Designing a minibinder against a Pirellulaceae ferredoxin subunit

The target is a Pirellulaceae protein annotated as a nitrite reductase (NADH) small subunit or 3-phenylpropionate/trans-cinnamate dioxygenase ferredoxin subunit. The binder has 63 residues, arranged as two helices joined by a loop.

Target sequence: MSEYENVGKVTEFEDNVGRAFSIKDRMVAVFRKGDQWYAIDDMCPHMGASLAEGYVEGNSVSCPWHAWRFCIVDGTWEDNPRTKVDCFDVKVENDEVWVRAKPTSDSTSEA

Starting binder: QNIREEFERFFDRYFDEMRYNLEQRIKRYGLNFSEESIDRYFRYQREKHREPRFEYFLEERKR

Predicted complex (target, then binder):
Amino acid sequence: MSEYENVGKVTEFEDNVGRAFSIKDRMVAVFRKGDQWYAIDDMCPHMGASLAEGYVEGNSVSCPWHAWRFCIVDGTWEDNPRTKVDCFDVKVENDEVWVRAKPTSDSTSEA
Amino acid sequence: QNIREEFERFFDRYFDEMRYNLEQRIKRYGLNFSEESIDRYFRYQREKHREPRFEYFLEERKR
């Protein structure tokens, strides 16, 4: 089942600026880095701050409340990679950005 | 022996605060995110983070 939801046009996103969306039963933070697109769960597992409102440096976003850093590529907390937030598939089609509501099932690594 | 029970009380309060914060954002921005969706979201998040947070809870007590 294709459960992609439209979150806007490519031109509505700035490099290194996150945007949060409610998608089905989840809050998702979407990040743009040039031609690369990433989406992770928006809720910081520390205190529930919005990761979309965090500061992006390289491939990391810092939670605005306590500066926990998460990789926007794979969702891992930098201080302890055993803690991670969900990631979501993003695709761009005809200059529109689509996010799949179902989290990625750790397709990169299954331990 | 009651460390797990103490953690679970702490964990519940922790998630109550996170839920409150999300509810404020939903109201502020008019997001379409129902109470049932919030319940499912937090049920999932609790199960996902329970053990990693317990490990961190134990480390904090050792300081």

The site centres on a target loop running from Asp42 to Gly48, which includes Met43, Pro45, His46 and Met47. Around it lie strand residues such as Met27, Asp41 and Trp68, and loop residues such as Asp25, Arg82 and Asp86. All structures and binding outcomes here are computed, not measured.

Every swap is made in the binder, and each design is built on and compared with the current lead, the best design so far.

1. Q: Is swapping Tyr41 to Ile likely to strengthen binding? A: No, it probably weakens it. From the second helix, Tyr41 lies against target Arg26, Met27, Asp41 and Met43 and hydrogen-bonds to that aspartate. Isoleucine is shorter and has no hydroxyl, so it presumably cannot do either job as well. The variant cannot be placed reliably on the target, and the starting binder remains the current lead.

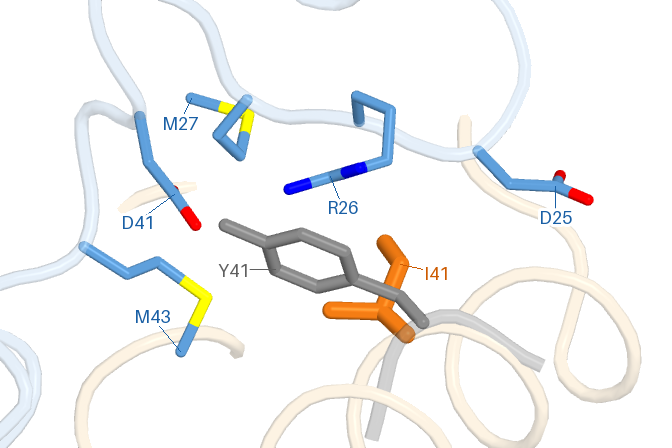
Tyr41 to Ile near target Asp25, Arg26, Met27, Asp41 and Met43, with the old side chain gray, the new one orange and target residues blue. Dashes in these pictures mark polar contacts in a single prediction; some don't hold up in repeat predictions, and the text doesn't count them.

2. Q: What is the expected effect of Phe33 to Met on binding? A: Essentially none is expected. Phe33, in the binder's loop, rests against target Asp25 and Arg26. Flexible methionine keeps those contacts and also reaches target Met27, perhaps making up for the lost ring. The swap is not kept.

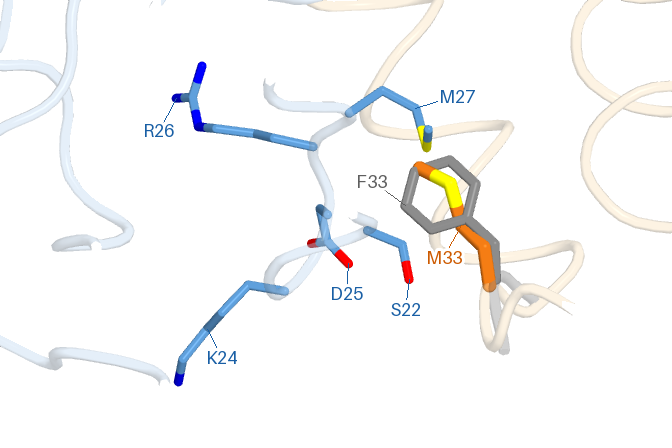
Phe33 to Met beside target Ser22 and Lys24 through Met27.

3. Q: Does the design with Leu22 to Asn, Tyr41 to Asp and Tyr56 to Phe gain or lose affinity? A: It is predicted to lose affinity. In the current lead, Leu22 touches target Met27, and Tyr56 meets target Trp68 and Trp77. The swaps make position 22 polar and replace the Tyr41 ring with a negative charge near target Asp41. Either could hurt, but with no dependable model of this complex the cause stays open. All are discarded.

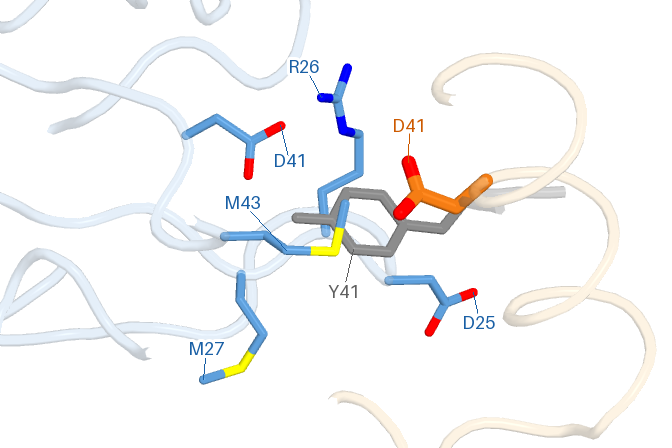
Tyr41 to Asp near target Asp25, Arg26, Met27, Asp41 and Met43.

4. Q: Are Asn32 to Phe and Lys48 to Arg likely to strengthen binding? A: No, they probably weaken it. Asn32, in the loop, only grazes target Ser22, while Lys48 lies against target Val85 and Asp86 and forms a salt bridge with the latter. Arginine preserves the charge, so the bulky loop swap may be the problem. The variant's placement is too uncertain to tell, and neither is kept.

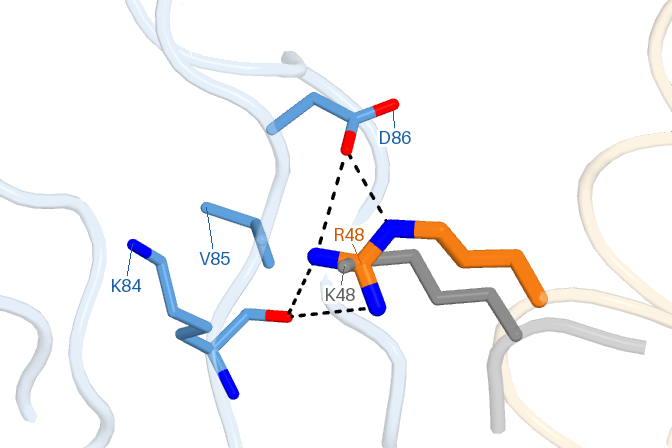
Lys48 to Arg beside target Lys84, Val85 and Asp86.

5. Q: How are Phe33 to Met, Pro52 to Leu and Tyr56 to Met expected to affect binding? A: They are expected to enhance it. Pro52 hardly reaches target Thr83, whereas leucine settles against target Pro45 and Trp68 and should suit the second helix better. Met56 keeps target Trp68 but gives up Trp77, and Met33 again adds target Met27. Binder Arg53 gains a hydrogen bond to the target His46 backbone, while binder Arg25 loses its salt bridge to target Asp42. Since Met33 alone is neutral, the benefit plausibly involves position 52 or 56. This becomes the current lead.

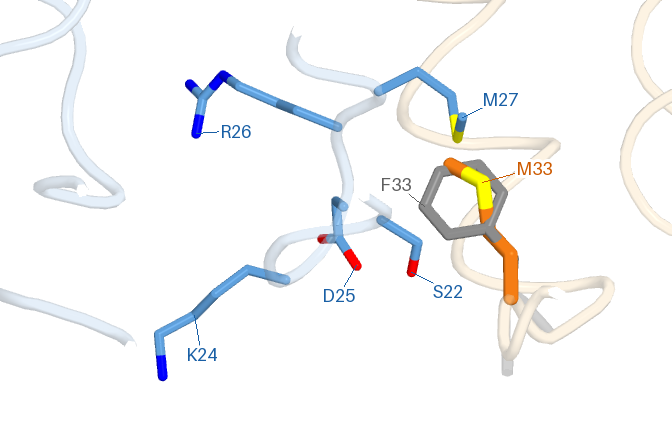
Phe33 to Met with target Ser22, Lys24, Asp25, Arg26 and Met27.

6. Q: Does the Arg61 to Leu design gain or lose affinity? A: Neither; predicted affinity is about the same. Position 61, near the end of the second helix, makes no lasting target contact with either side chain. Small gains at binder Lys48 and Arg53 bring no clear benefit, and the current lead stands.

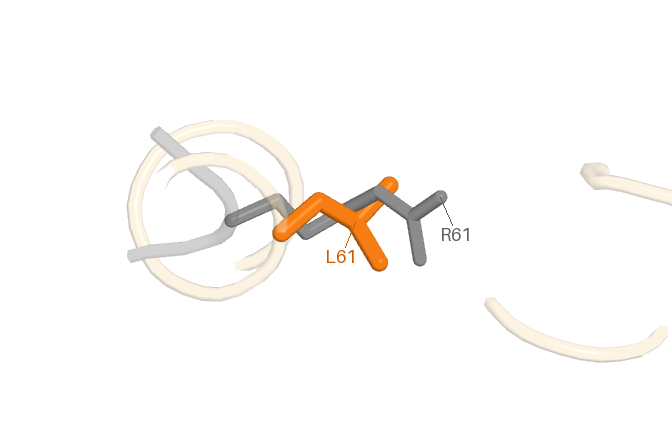
Arg61 to Leu, with no target residue close enough to draw.

7. Q: Are Leu31 to Phe, Ser37 to Asp and Gln45 to Asn likely to strengthen binding? A: No, together they are probably neutral. In the loop, Phe31 extends leucine's contact with target Met27 to Ala20, Phe21 and Ser22. In the second helix, Asp37 and Asn45 stay against target Asp25 and Met43 but lose the hydrogen bonds to target Asp25 and Asp41, respectively. Gains and losses may cancel, and the design is set aside.

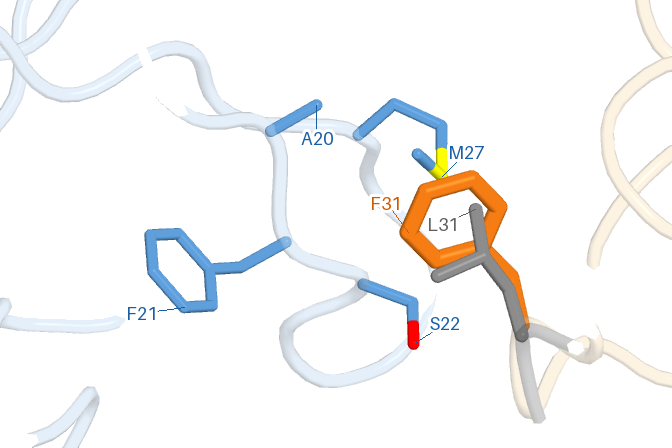
Leu31 to Phe beside target Ala20, Phe21, Ser22 and Met27.

8. Q: What is the expected effect of Tyr14 to Leu, Leu31 to Ile and Ser37 to Asp? A: They are expected to enhance binding. In the first helix, Leu14 keeps contact with target Met47 but drops tyrosine's hydrogen bonds to the backbone of target Pro45 and His46. Ile31 still meets target Met27, and Asp37 touches target Asp25 without serine's hydrogen bond. These contacts do not explain a gain, but binder Arg25 now bridges to target Asp42 and hydrogen-bonds to target Ser50, which may help. All three swaps carry forward.

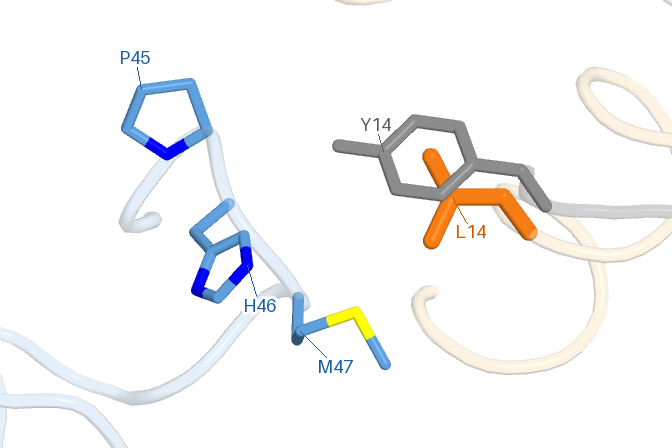
Tyr14 to Leu beside target Pro45, His46 and Met47.

9. Q: Does the design with Phe15 to Tyr and Tyr41 to Trp gain or lose affinity? A: It is predicted to lose affinity. Position 15 gives up only a faint contact with target Met43. Trp41 still covers target Arg26, Met27 and Met43 but loses target Asp25 and Asp41, hydrogen bond included. Binder Leu22, Met33 and Arg40 also shed contacts, suggesting that the larger ring fits poorly. Both swaps are dropped.

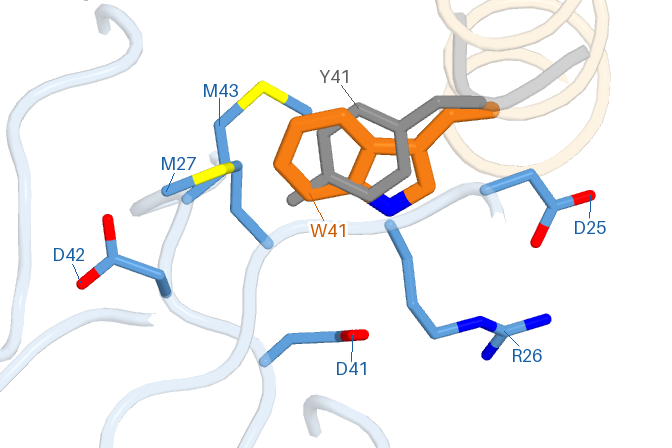
Tyr41 to Trp among target Asp25 through Met27 and Asp41 through Met43.

10. Q: Are Met18 to His and Asp37 to Lys likely to strengthen binding? A: No, they probably weaken it greatly. Met18, in the first helix, nestles against target Met43, Met47 and Gly48. Histidine keeps these neighbours and adds a hydrogen bond to the target Gly48 backbone, but its polar ring may suit the methionines poorly. Lys37 merely brushes target Lys24 and Asp25, and binder Arg25 loses its bond to target Ser50. The blame cannot be divided, and neither swap is kept.

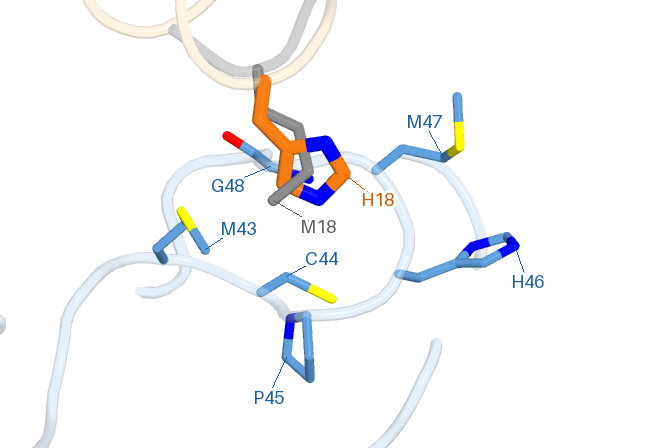
Met18 to His beside target Met43 through Gly48.

11. Q: How are Met18 to Leu, Asp37 to Arg and Phe42 to Leu expected to affect binding? A: They are expected to diminish it. Arg37 gains a salt bridge to target Asp25 and hydrogen bonds to target Ser22 and the Lys24 backbone. However, Leu18 retains only target Met47, and Leu42 scarcely reaches target Met43, which phenylalanine covers. Uncovering that methionine may outweigh the polar gains. The current lead stays.

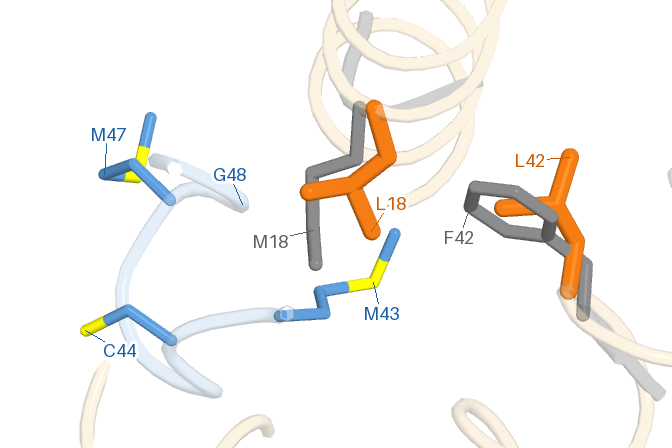
Met18 to Leu and Phe42 to Leu near target Met43, Cys44, Met47 and Gly48.

12. Q: Does the Ile31 to Phe design gain or lose affinity? A: It is predicted to gain affinity. Isoleucine meets only target Met27, while the ring also spreads over target Ala20, Phe21 and Ser22. The swap is made alone, so it earns the credit, probably by covering more of this largely nonpolar strand surface. In design 7, the accompanying swaps or the different background may mask that benefit. Phe31 joins the current lead.

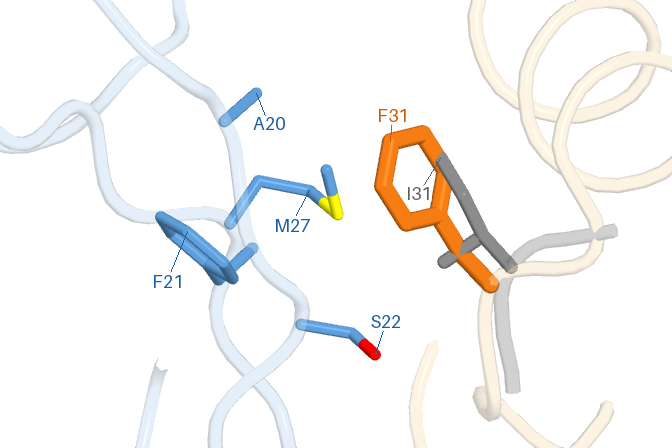
Ile31 to Phe with target Ala20, Phe21, Ser22 and Met27.

13. Q: Are Phe42 to Met, Gln45 to Asn and Arg63 to Gln likely to strengthen binding? A: Yes, likely. Met42 and Asn45 both stay against target Met43, though position 45 gives up its hydrogen bond to target Asp41. Position 63, at the chain's end, stays clear of the target. Binder Tyr41 gains a hydrogen bond to the target Met27 backbone, while binder Arg40 loses its salt bridge to target Asp25. Slimmer neighbours may let Tyr41 settle better, but no swap is isolated. All three are kept.

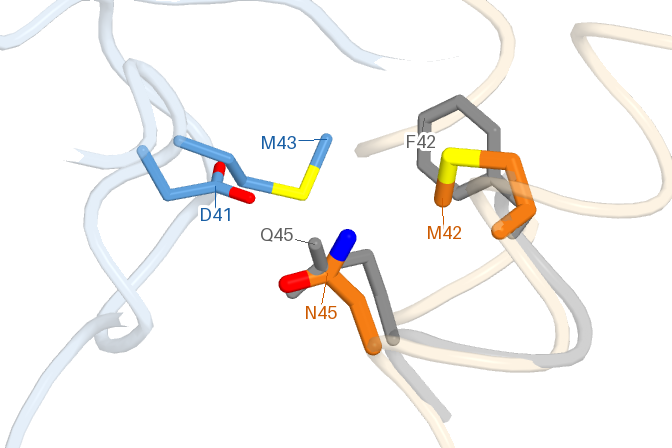
Gln45 to Asn and Phe42 to Met near target Asp41 and Met43.

14. Q: What is the expected effect of Glu17 to Tyr, Glu36 to Tyr and Lys48 to Arg? A: Little or none is expected. Tyr17 turns a faint touch on target Met47 into fuller contact with it and target Trp65. Position 36 stays off the interface. Arg48 preserves the salt bridge to target Asp86 and trades contact with target Val85 for a hydrogen bond to the Lys84 backbone. Arginine thus seems tolerable, which casts more suspicion on Phe32 in design 4. Nothing is carried forward.

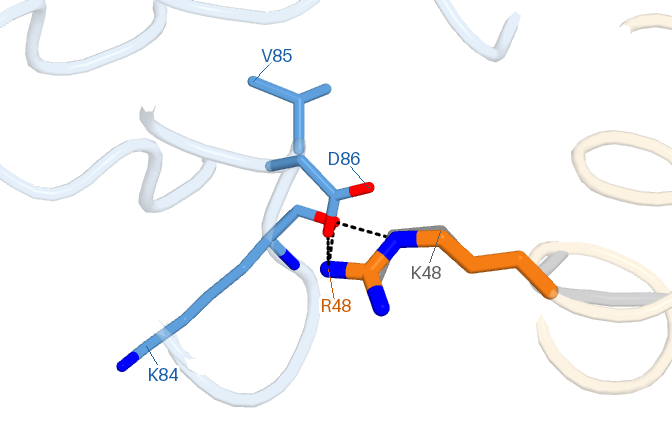
Lys48 to Arg with target Lys84, Val85 and Asp86.

15. Q: Does the design with Phe11 to Leu and Arg53 to Tyr gain or lose affinity? A: It is predicted to gain affinity. Position 11 has no lasting target contact before or after. Arg53 hydrogen-bonds to the target His46 backbone, whereas tyrosine bonds to the backbone of target Pro45 and also lies against that residue. Binder Glu51 gains a salt bridge to target Arg82, and binder Met56 moves from target Trp68 to His46. Aromatic rings pair well with proline, so Tyr53 is the likelier contributor. This becomes the current lead.

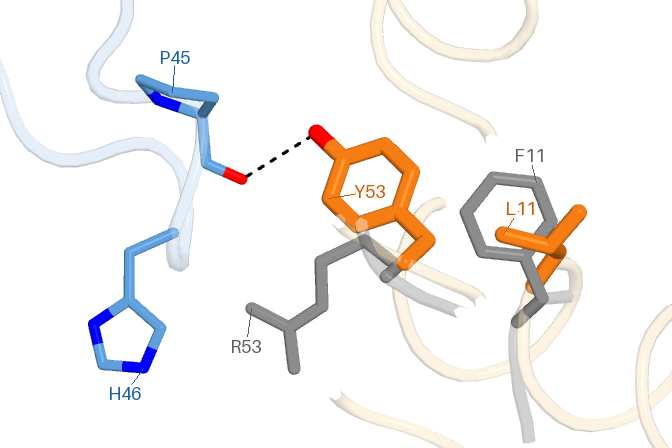
Arg53 to Tyr and Phe11 to Leu, with target Pro45 and His46.

16. Q: Are Tyr41 to Phe, Asn45 to Arg and Leu52 to Glu likely to strengthen binding? A: No, they probably weaken it sharply. Lacking the hydroxyl, Phe41 loses the hydrogen bonds to target Asp41 and the Met27 backbone. Glu52 leaves target Pro45 and Trp68 to bond with target Thr83. Arg45 adds a salt bridge to target Asp41 and bonds to the backbone of target Met43 and Cys44, but these apparently cannot compensate. Binder Met18 also slips off target Met43. The design is discarded.

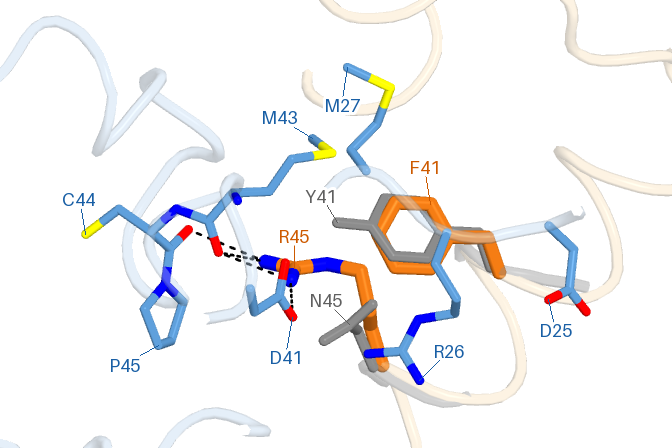
Tyr41 to Phe and Asn45 to Arg near target Asp25 through Met27, Asp41 and Met43 through Pro45.

17. Q: How are Leu14 to Gln and Lys48 to Gln expected to affect binding? A: They are expected to leave it about the same. Gln14 keeps contact with target Met47 and adds a hydrogen bond to the target His46 backbone. Gln48 replaces the salt bridge with hydrogen bonds to target Asp86 and the Lys84 backbone, suggesting that a charge is optional here. The current lead stands.

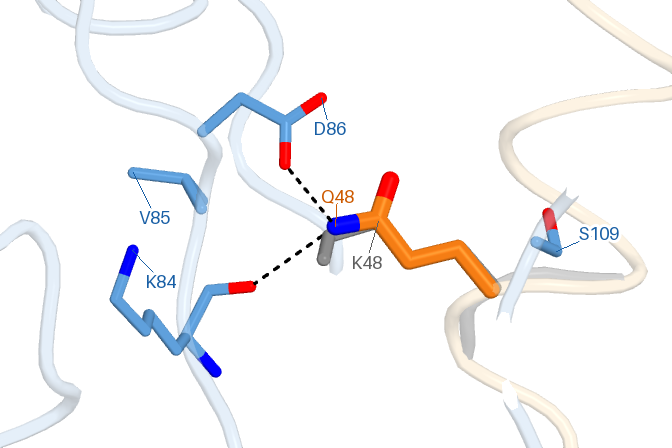
Lys48 to Gln near target Lys84, Val85, Asp86 and Ser109.

18. Q: Does the design with Ile38 to Val and Glu55 to Asp gain or lose affinity? A: Neither; affinity is predicted to be conserved. Both swaps shorten side chains in the second helix. Position 38 has no stable target contact either way, and position 55 loses only a glancing one with target Asn80, so little is at stake. Neither is kept.

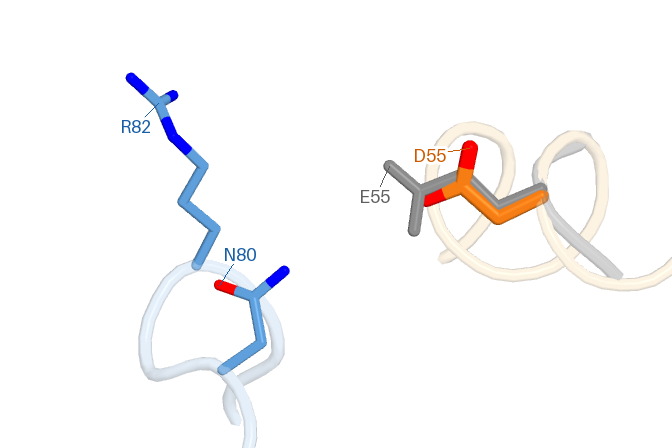
Glu55 to Asp near target Asn80 and Arg82.

The best overall is design 15, which has a confidently modelled interface and is predicted to bind far better than the starting binder. It carries Leu11, Leu14, Phe31, Met33, Asp37, Met42, Asn45, Leu52, Tyr53, Met56 and Gln63.

Final binder: QNIREEFERFLDRLFDEMRYNLEQRIKRYGFNMSEEDIDRYMRYNREKHRELYFEMFLEERKQ

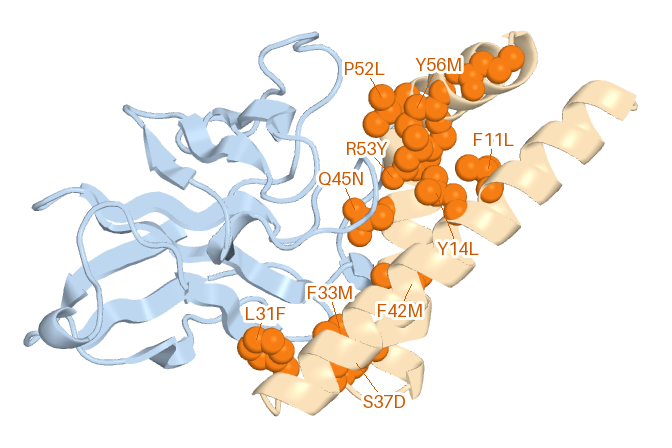
The whole final complex, with the target pale blue, the binder pale orange and side chains that differ from the start shown as orange spheres.

For this target, the predictions favor tyrosine at binder position 41, with its ring against target Arg26, Met27 and Met43 and hydrogen bonds to target Asp41 and the Met27 backbone. They favor nonpolar cover around it: Met18 and Met42 on target Met43, Leu14 and Met18 on target Met47, and Phe31 over target Ala20 and Met27. Farther along the second helix, they favor Leu52 against target Pro45 and Trp68, and Tyr53 against that same proline. Of these gains, only Phe31 is shown by a lone swap.

At the rim, binder Arg25 pairs with target Asp42, binder Glu51 with target Arg82, and binder Tyr44 and Lys48 with target Asp86, although position 48 appears to accept other long hydrogen-bond donors. The predictions argue against replacing Tyr41 and, less directly, against replacing Met18 or putting a charge at position 52. Above all, they discourage giving up close nonpolar fit for extra hydrogen bonds or salt bridges.